# Reading a minibinder's interface with an archaeal MPN domain protein

The target, an MPN domain-containing protein from a Nitrososphaeria archaeon: MTILFSRVDLNKIIEHCWAEYPYEACGILAGLIRGEEKTVTRIYSTRNTLRSATRYQVDPEEQVRVFEEIEESRLDLIGFYHSHPSFTAQPSGIDEKHAYYPEQSYVIISLMGGEAEVRSYVWRDRFLEEAVQVVE

The starting binder, 82 residues long: DDDDDVAEIIQKFLLNPKNFKKLAKRKKDEEVIEIKETKLRRYFKRRARDGDGDDVEEKERRALRILRIFVRFRLKQLRRRR

The target site includes a helical face (P60, V64, F67 and the acidic E61, E68 and E71) and a loop running through Y100, Y101, P102 and E103. The binder approaches mainly with its fourth helix.

Nothing here is measured in a lab: structures and outcomes alike are computed. Each trial changes the working design, the best binder so far. Residues belong to the binder unless marked as the target's.

## Helix 4 and the target's helical face

Q: F73 packs against target F67, I70, E71 and L77, while Q77 grazes target I33 and L77. Does F73A/Q77H do anything to predicted binding?

A: Yes, it weakens it, and the model cannot place the binder reliably. Alanine probably leaves the hydrophobic patch uncovered, though histidine may share the blame.

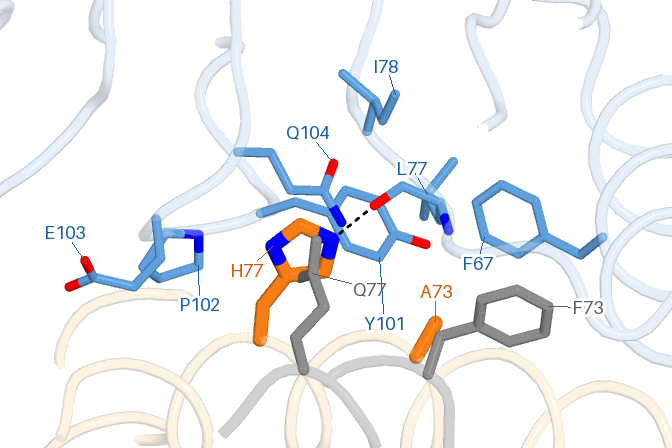
F73A/Q77H near target F67, L77 and Y101, with old side chains gray, new ones orange and target residues blue. Here and below, any dashes link polar atoms that lie close in one sampled model; the discussion ignores those that don't recur across predictions.

Q: R65 lies against target V64 and forms a salt bridge with target E68. Would you expect R65L/F73W to destabilise the complex?

A: Yes, it is likely destabilised, and the binder's position becomes uncertain. Leucine cannot form that salt bridge, and tryptophan may be too bulky for the F73 patch.

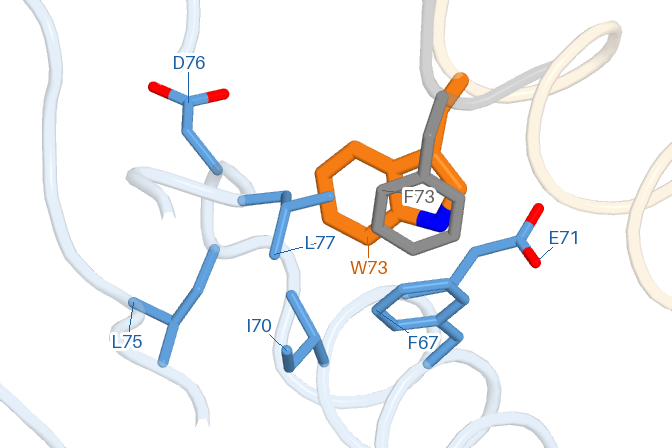
F73W beside target F67, I70, E71 and L77.

Q: R72 pairs with target E71, which F73 also touches. Any binding benefit from R72E/F73W?

A: None. It is a large predicted liability, with no dependable pose. Beyond tryptophan's bulk, glutamate plausibly turns attraction to target E71 into repulsion.

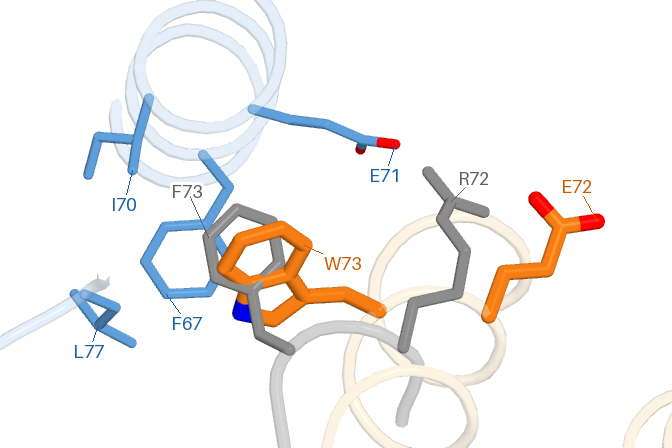
R72E/F73W near target F67, E71 and L77.

Q: I69 packs against target F67 and E68, and Q77 makes only glancing contacts. Is binding lost with I69V/Q77S?

A: No, a large gain is predicted, and this becomes the working design. The binder shifts: V69 meets target V64 and F67, while F70 reaches target P60. S77 rests against target Y101 and hydrogen-bonds to target Q104 and the E103 backbone. Smaller side chains may let the helix settle better, though neither is tested alone.

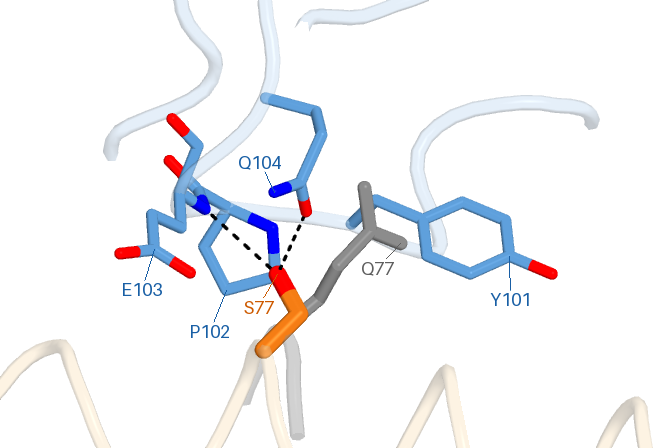
Q77S beside target Y101, E103 and Q104, with the old binder overlaid on the new pose.

## The interface around target P60, E71 and Y100

Q: I10 has no steady target contact, and L14 brushes target Y100. True or false: I10M/L14Q changes predicted binding very little.

A: False; it deteriorates sharply. M10 only brushes target Y100, and Q14 loses touch. The binder moves, separating V69 from target V64 and F70 from target P60, which may explain the cost.

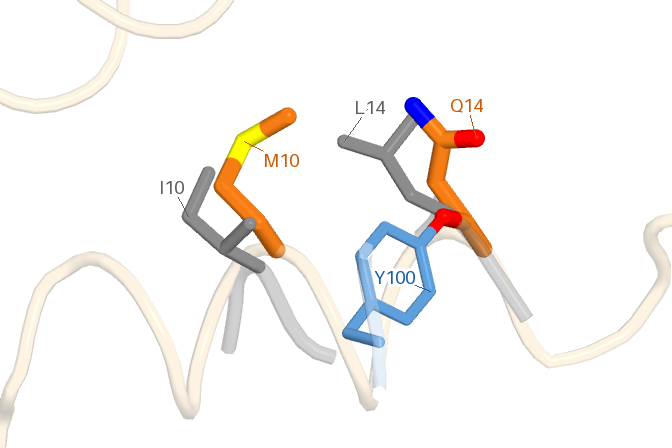
I10M/L14Q near target Y100.

Q: I66 packs against target E61 and V64, and L14 skims target Y100. Does L14Q/I66V do anything to predicted binding?

A: Yes, it weakens it greatly. V66 keeps only target V64, and Q14 grazes target Y101. The same V69 and F70 contacts disappear, suggesting that this pair unsettles the helix.

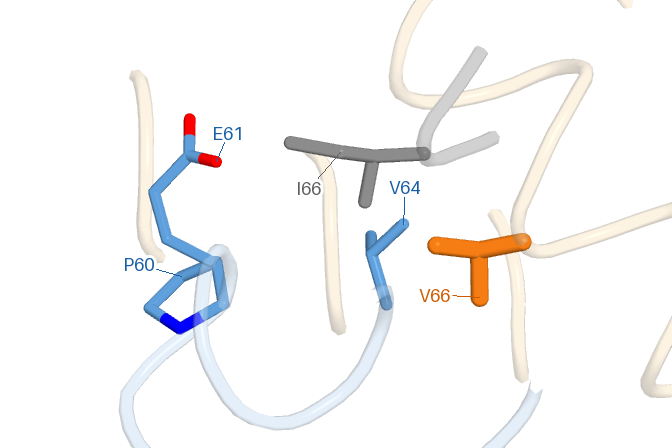
I66V beside target P60, E61 and V64.

Q: F73 covers target F67, E71 and L77. R74 lies against target Y100 and Y101, hydrogen-bonding to the latter. Would you expect F73V/R74V to destabilise the complex?

A: Yes, likely by a lot. V73 loses target E71, and V74 touches target Y101 and P102 without a hydrogen bond. Valine probably lacks the reach these positions need.

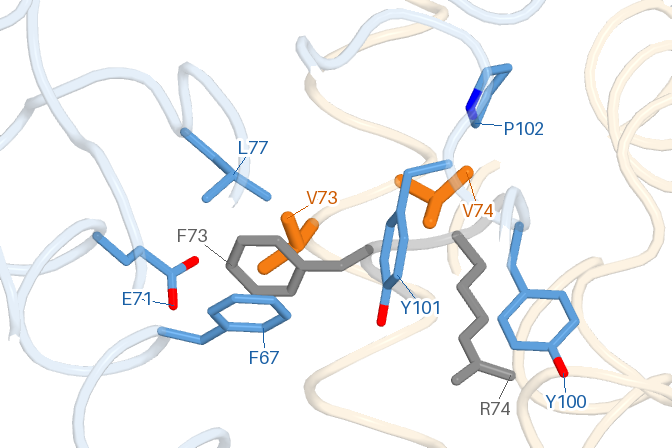
F73V/R74V near target F67, L77, Y100 and Y101.

Q: R72 forms a salt bridge with target E71, which K76 barely reaches. Any binding benefit from R72Q/K76S?

A: None. The predicted loss is large. Neither new residue holds a steady contact, and the pose shifts. This acidic spot seems to want a positive partner.

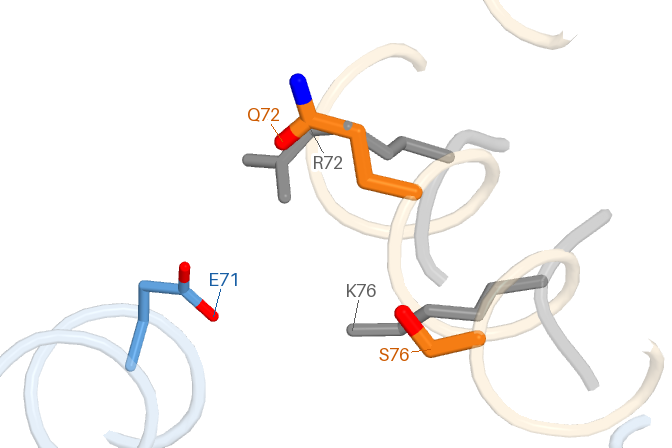
R72Q/K76S near target E71.

Q: A7 packs against target P60, while I10 makes no steady contact. Is binding lost with A7V/I10L?

A: Yes, predicted binding declines steeply. V7 still touches target P60 and L10 stays clear, but F70 leaves target P60 and Q63. Extra bulk or altered packing within the binder may displace it.

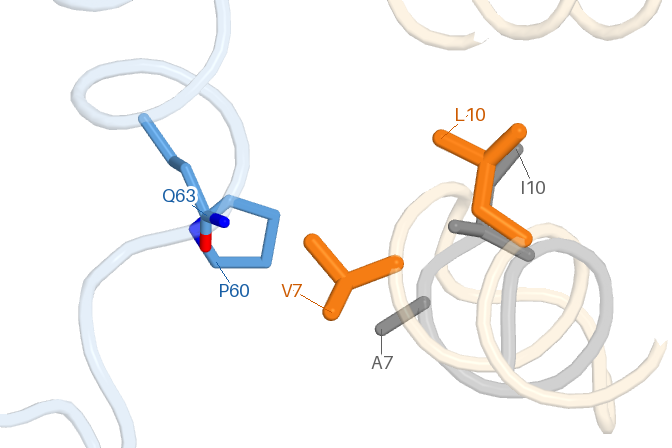
A7V/I10L near target P60 and Q63.

Q: I10 sits off the target, and F73 rests on target F67, E71 and L77. True or false: I10F/F73Y changes predicted binding very little.

A: False; it deteriorates badly. F10 reaches target P60. Y73 packs against target F67 and hydrogen-bonds to its backbone, but gives up target E71 and L77. The hydroxyl may suit this patch poorly, though F10 could also be responsible.

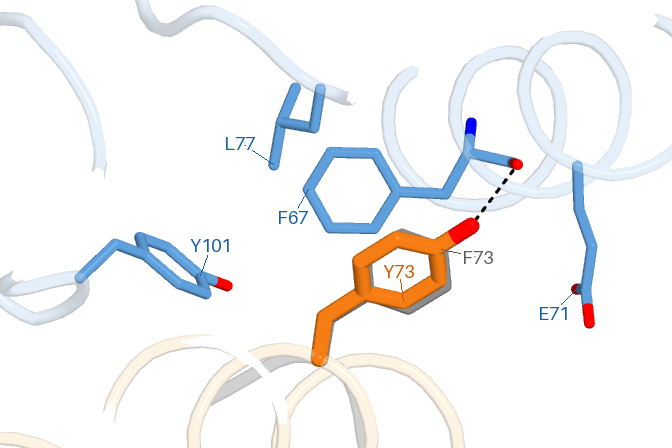
F73Y beside target F67, E71 and L77.

Q: Neither V6 nor I10 steadily touches the target. Does V6K/I10V do anything to predicted binding?

A: Yes, it weakens it greatly. Both positions stay out of contact, yet V69 and F70 lose target partners. The effect is presumably indirect, perhaps through packing between the binder's helices.

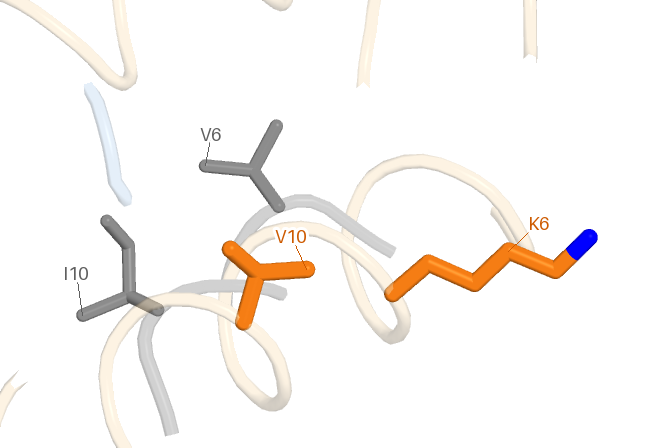
V6K/I10V, with no target residue near enough to draw.

## The target's tyrosine loop and acidic edges

Q: R42 has no steady target contact, whereas R74 engages target Y100 and Y101. Would you expect R42Q/R74Q to destabilise the complex?

A: Yes, severe destabilisation is predicted. Q42 remains out of contact, and Q74 trades both tyrosines for a hydrogen bond to target Q104. Arginine's long, flat-ended side chain probably suits the rings better.

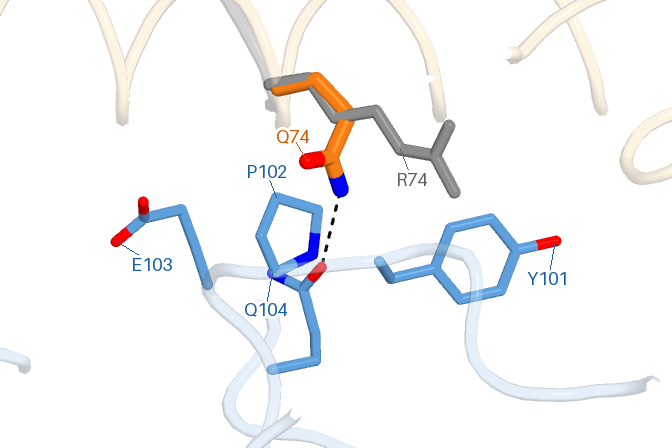
R74Q beside target Y101 and Q104.

Q: F20 makes no steady target contact, and R62 pairs with target E61. Any binding benefit from F20Y/R62N?

A: None. It is a major predicted liability. The binder adopts a different pose, with Y20 out of contact and N62 just brushing target E61 and V64. The lost salt bridge may have helped orient it.

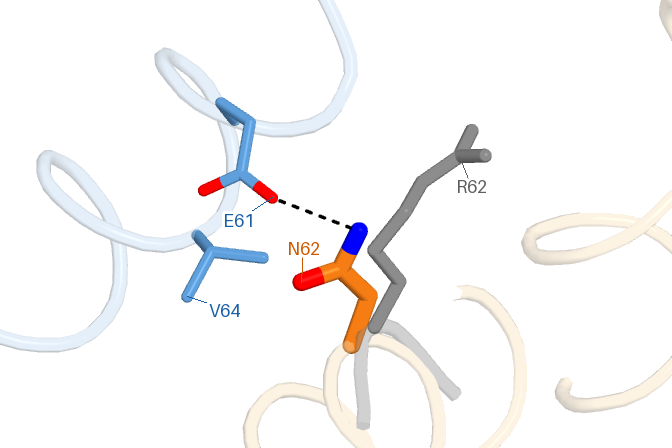
R62N near target E61 and V64.

Q: R65 forms a salt bridge with target E68, and R74 leans on target Y100 and Y101. Is binding lost with R65Y/R74N?

A: Yes, predicted binding declines. Y65 packs against target V64 and E68, hydrogen-bonding to the latter. N74 touches target Y101 and bonds to the target's Y100 backbone. These neutral contacts apparently fall short of the arginines'.

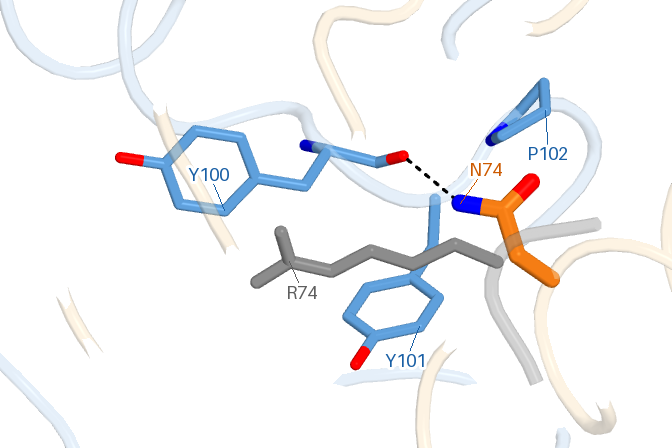
R74N beside target Y100, Y101 and P102.

Q: L14 brushes target Y100, while R80 packs against target E103 and forms a salt bridge with it. True or false: L14Q/R80K changes predicted binding very little.

A: False; it improves, and both substitutions join the working design. Q14 packs against target Y100, while K80 gives up the salt bridge and grazes target D76. Q11 gains a hydrogen bond to target H98, and R74 one to the target's Y100 backbone. These may outweigh the loss, but L14Q's earlier setbacks suggest that context matters.

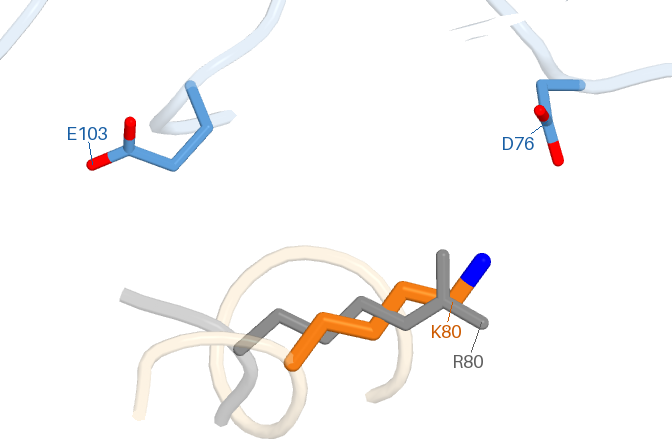
R80K near target D76 and E103.

Q: Neither D3 nor R49 has a steady target contact. Does D3S/R49K do anything to predicted binding?

A: Yes, it weakens it. S3 and K49 also stay clear of the target, so the contacts offer no explanation.

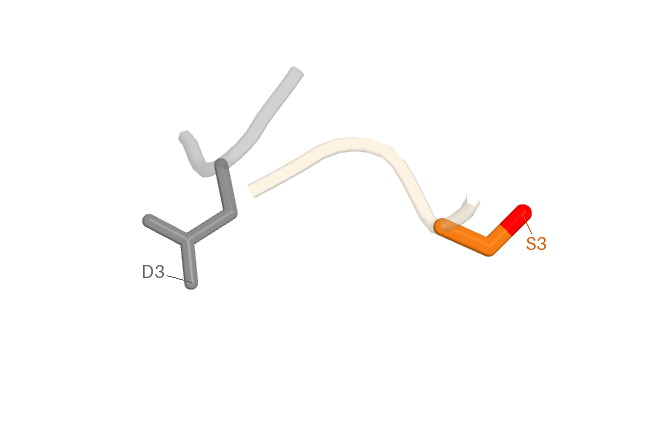
D3S, with no target residue within drawing range.

Q: D3 is out of contact, while I66 packs against target P60, E61 and V64. Would you expect D3S/I66V to destabilise the complex?

A: No, it is likely stabilised, and the pair is carried forward. V66 keeps all three partners, and S3 grazes target R47 and E61. D4 gains a salt bridge with target R47, and S77 recovers a bond to the target's E103 backbone. The fit may be subtly better, but each substitution has lost in another pairing, so neither earns sole credit.

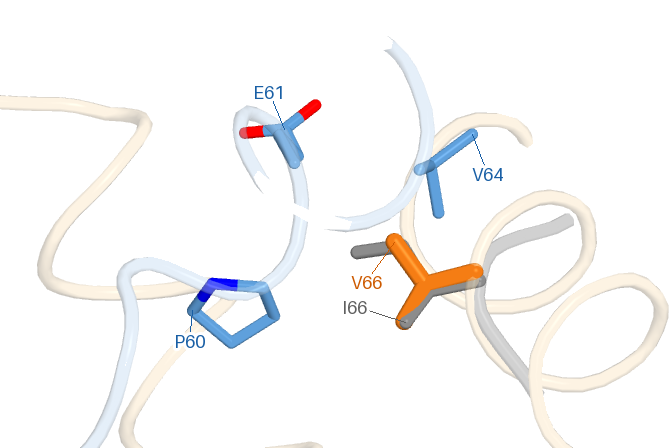
I66V against target P60, E61 and V64.

Q: S77 touches target Y101 and hydrogen-bonds to target E103 and Q104. R81 packs against target P102, E103 and the like-charged R124. Any binding benefit from S77D/R81G?

A: None. A large loss is predicted. D77 keeps the bond to target Q104 but sits near the acidic target D76, while G81 makes no steady contact. Repulsion and lost packing probably both contribute.

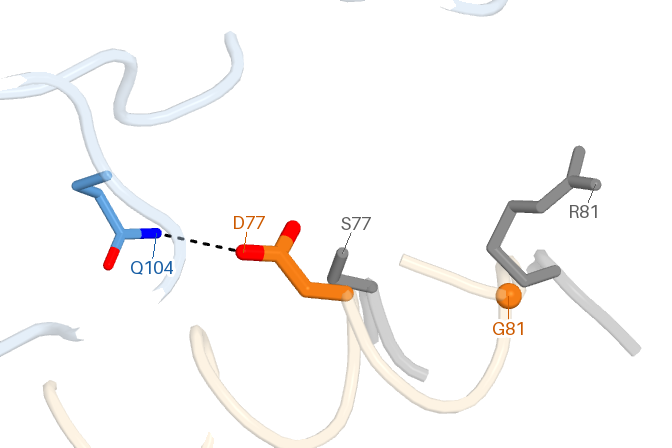
S77D/R81G near target Q104.

## What this target wants from a binder

The best design combines I69V/Q77S, L14Q/R80K and D3S/I66V. It is predicted to bind far better than the start, with a confidently modelled interface.

Its sequence: DDSDDVAEIIQKFQLNPKNFKKLAKRKKDEEVIEIKETKLRRYFKRRARDGDGDDVEEKERRALRVLRVFVRFRLKSLRKRR

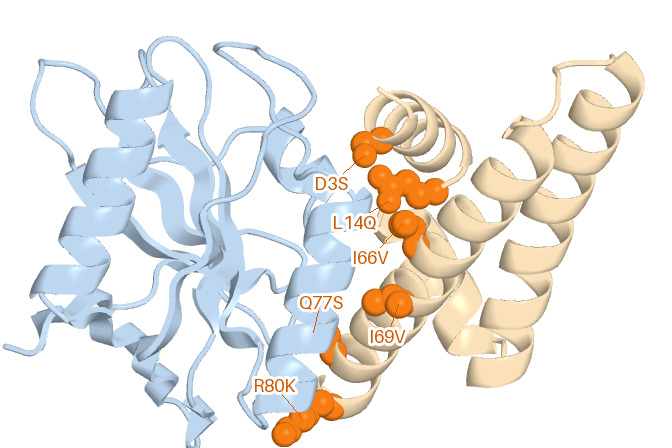
The whole final complex, with the target pale blue, the binder pale orange and side chains that differ from the start as orange spheres.

Every trial changes two residues, so single-position preferences are inferences. The predictions favor a hydrophobic strip on helix 4: compact valines at 66 and 69 against target V64, F70 against target P60, and F73 against target F67. Along its edge they favor arginines at 62, 65 and 72, paired with target E61, E68 and E71.

At the target's loop, they favor R74 against the tyrosines, a small, neutral hydrogen-bonding residue at 77, and a long side chain at 81. P17 and F20 add packing on target Y100, while D4 and K21 pair with target R47 and D125.

The predictions argue against replacing F73 or R74, and against acids at 72 or 77. They also favor leaving I10 alone: it makes no steady target contact, yet every pair that alters it fares much worse.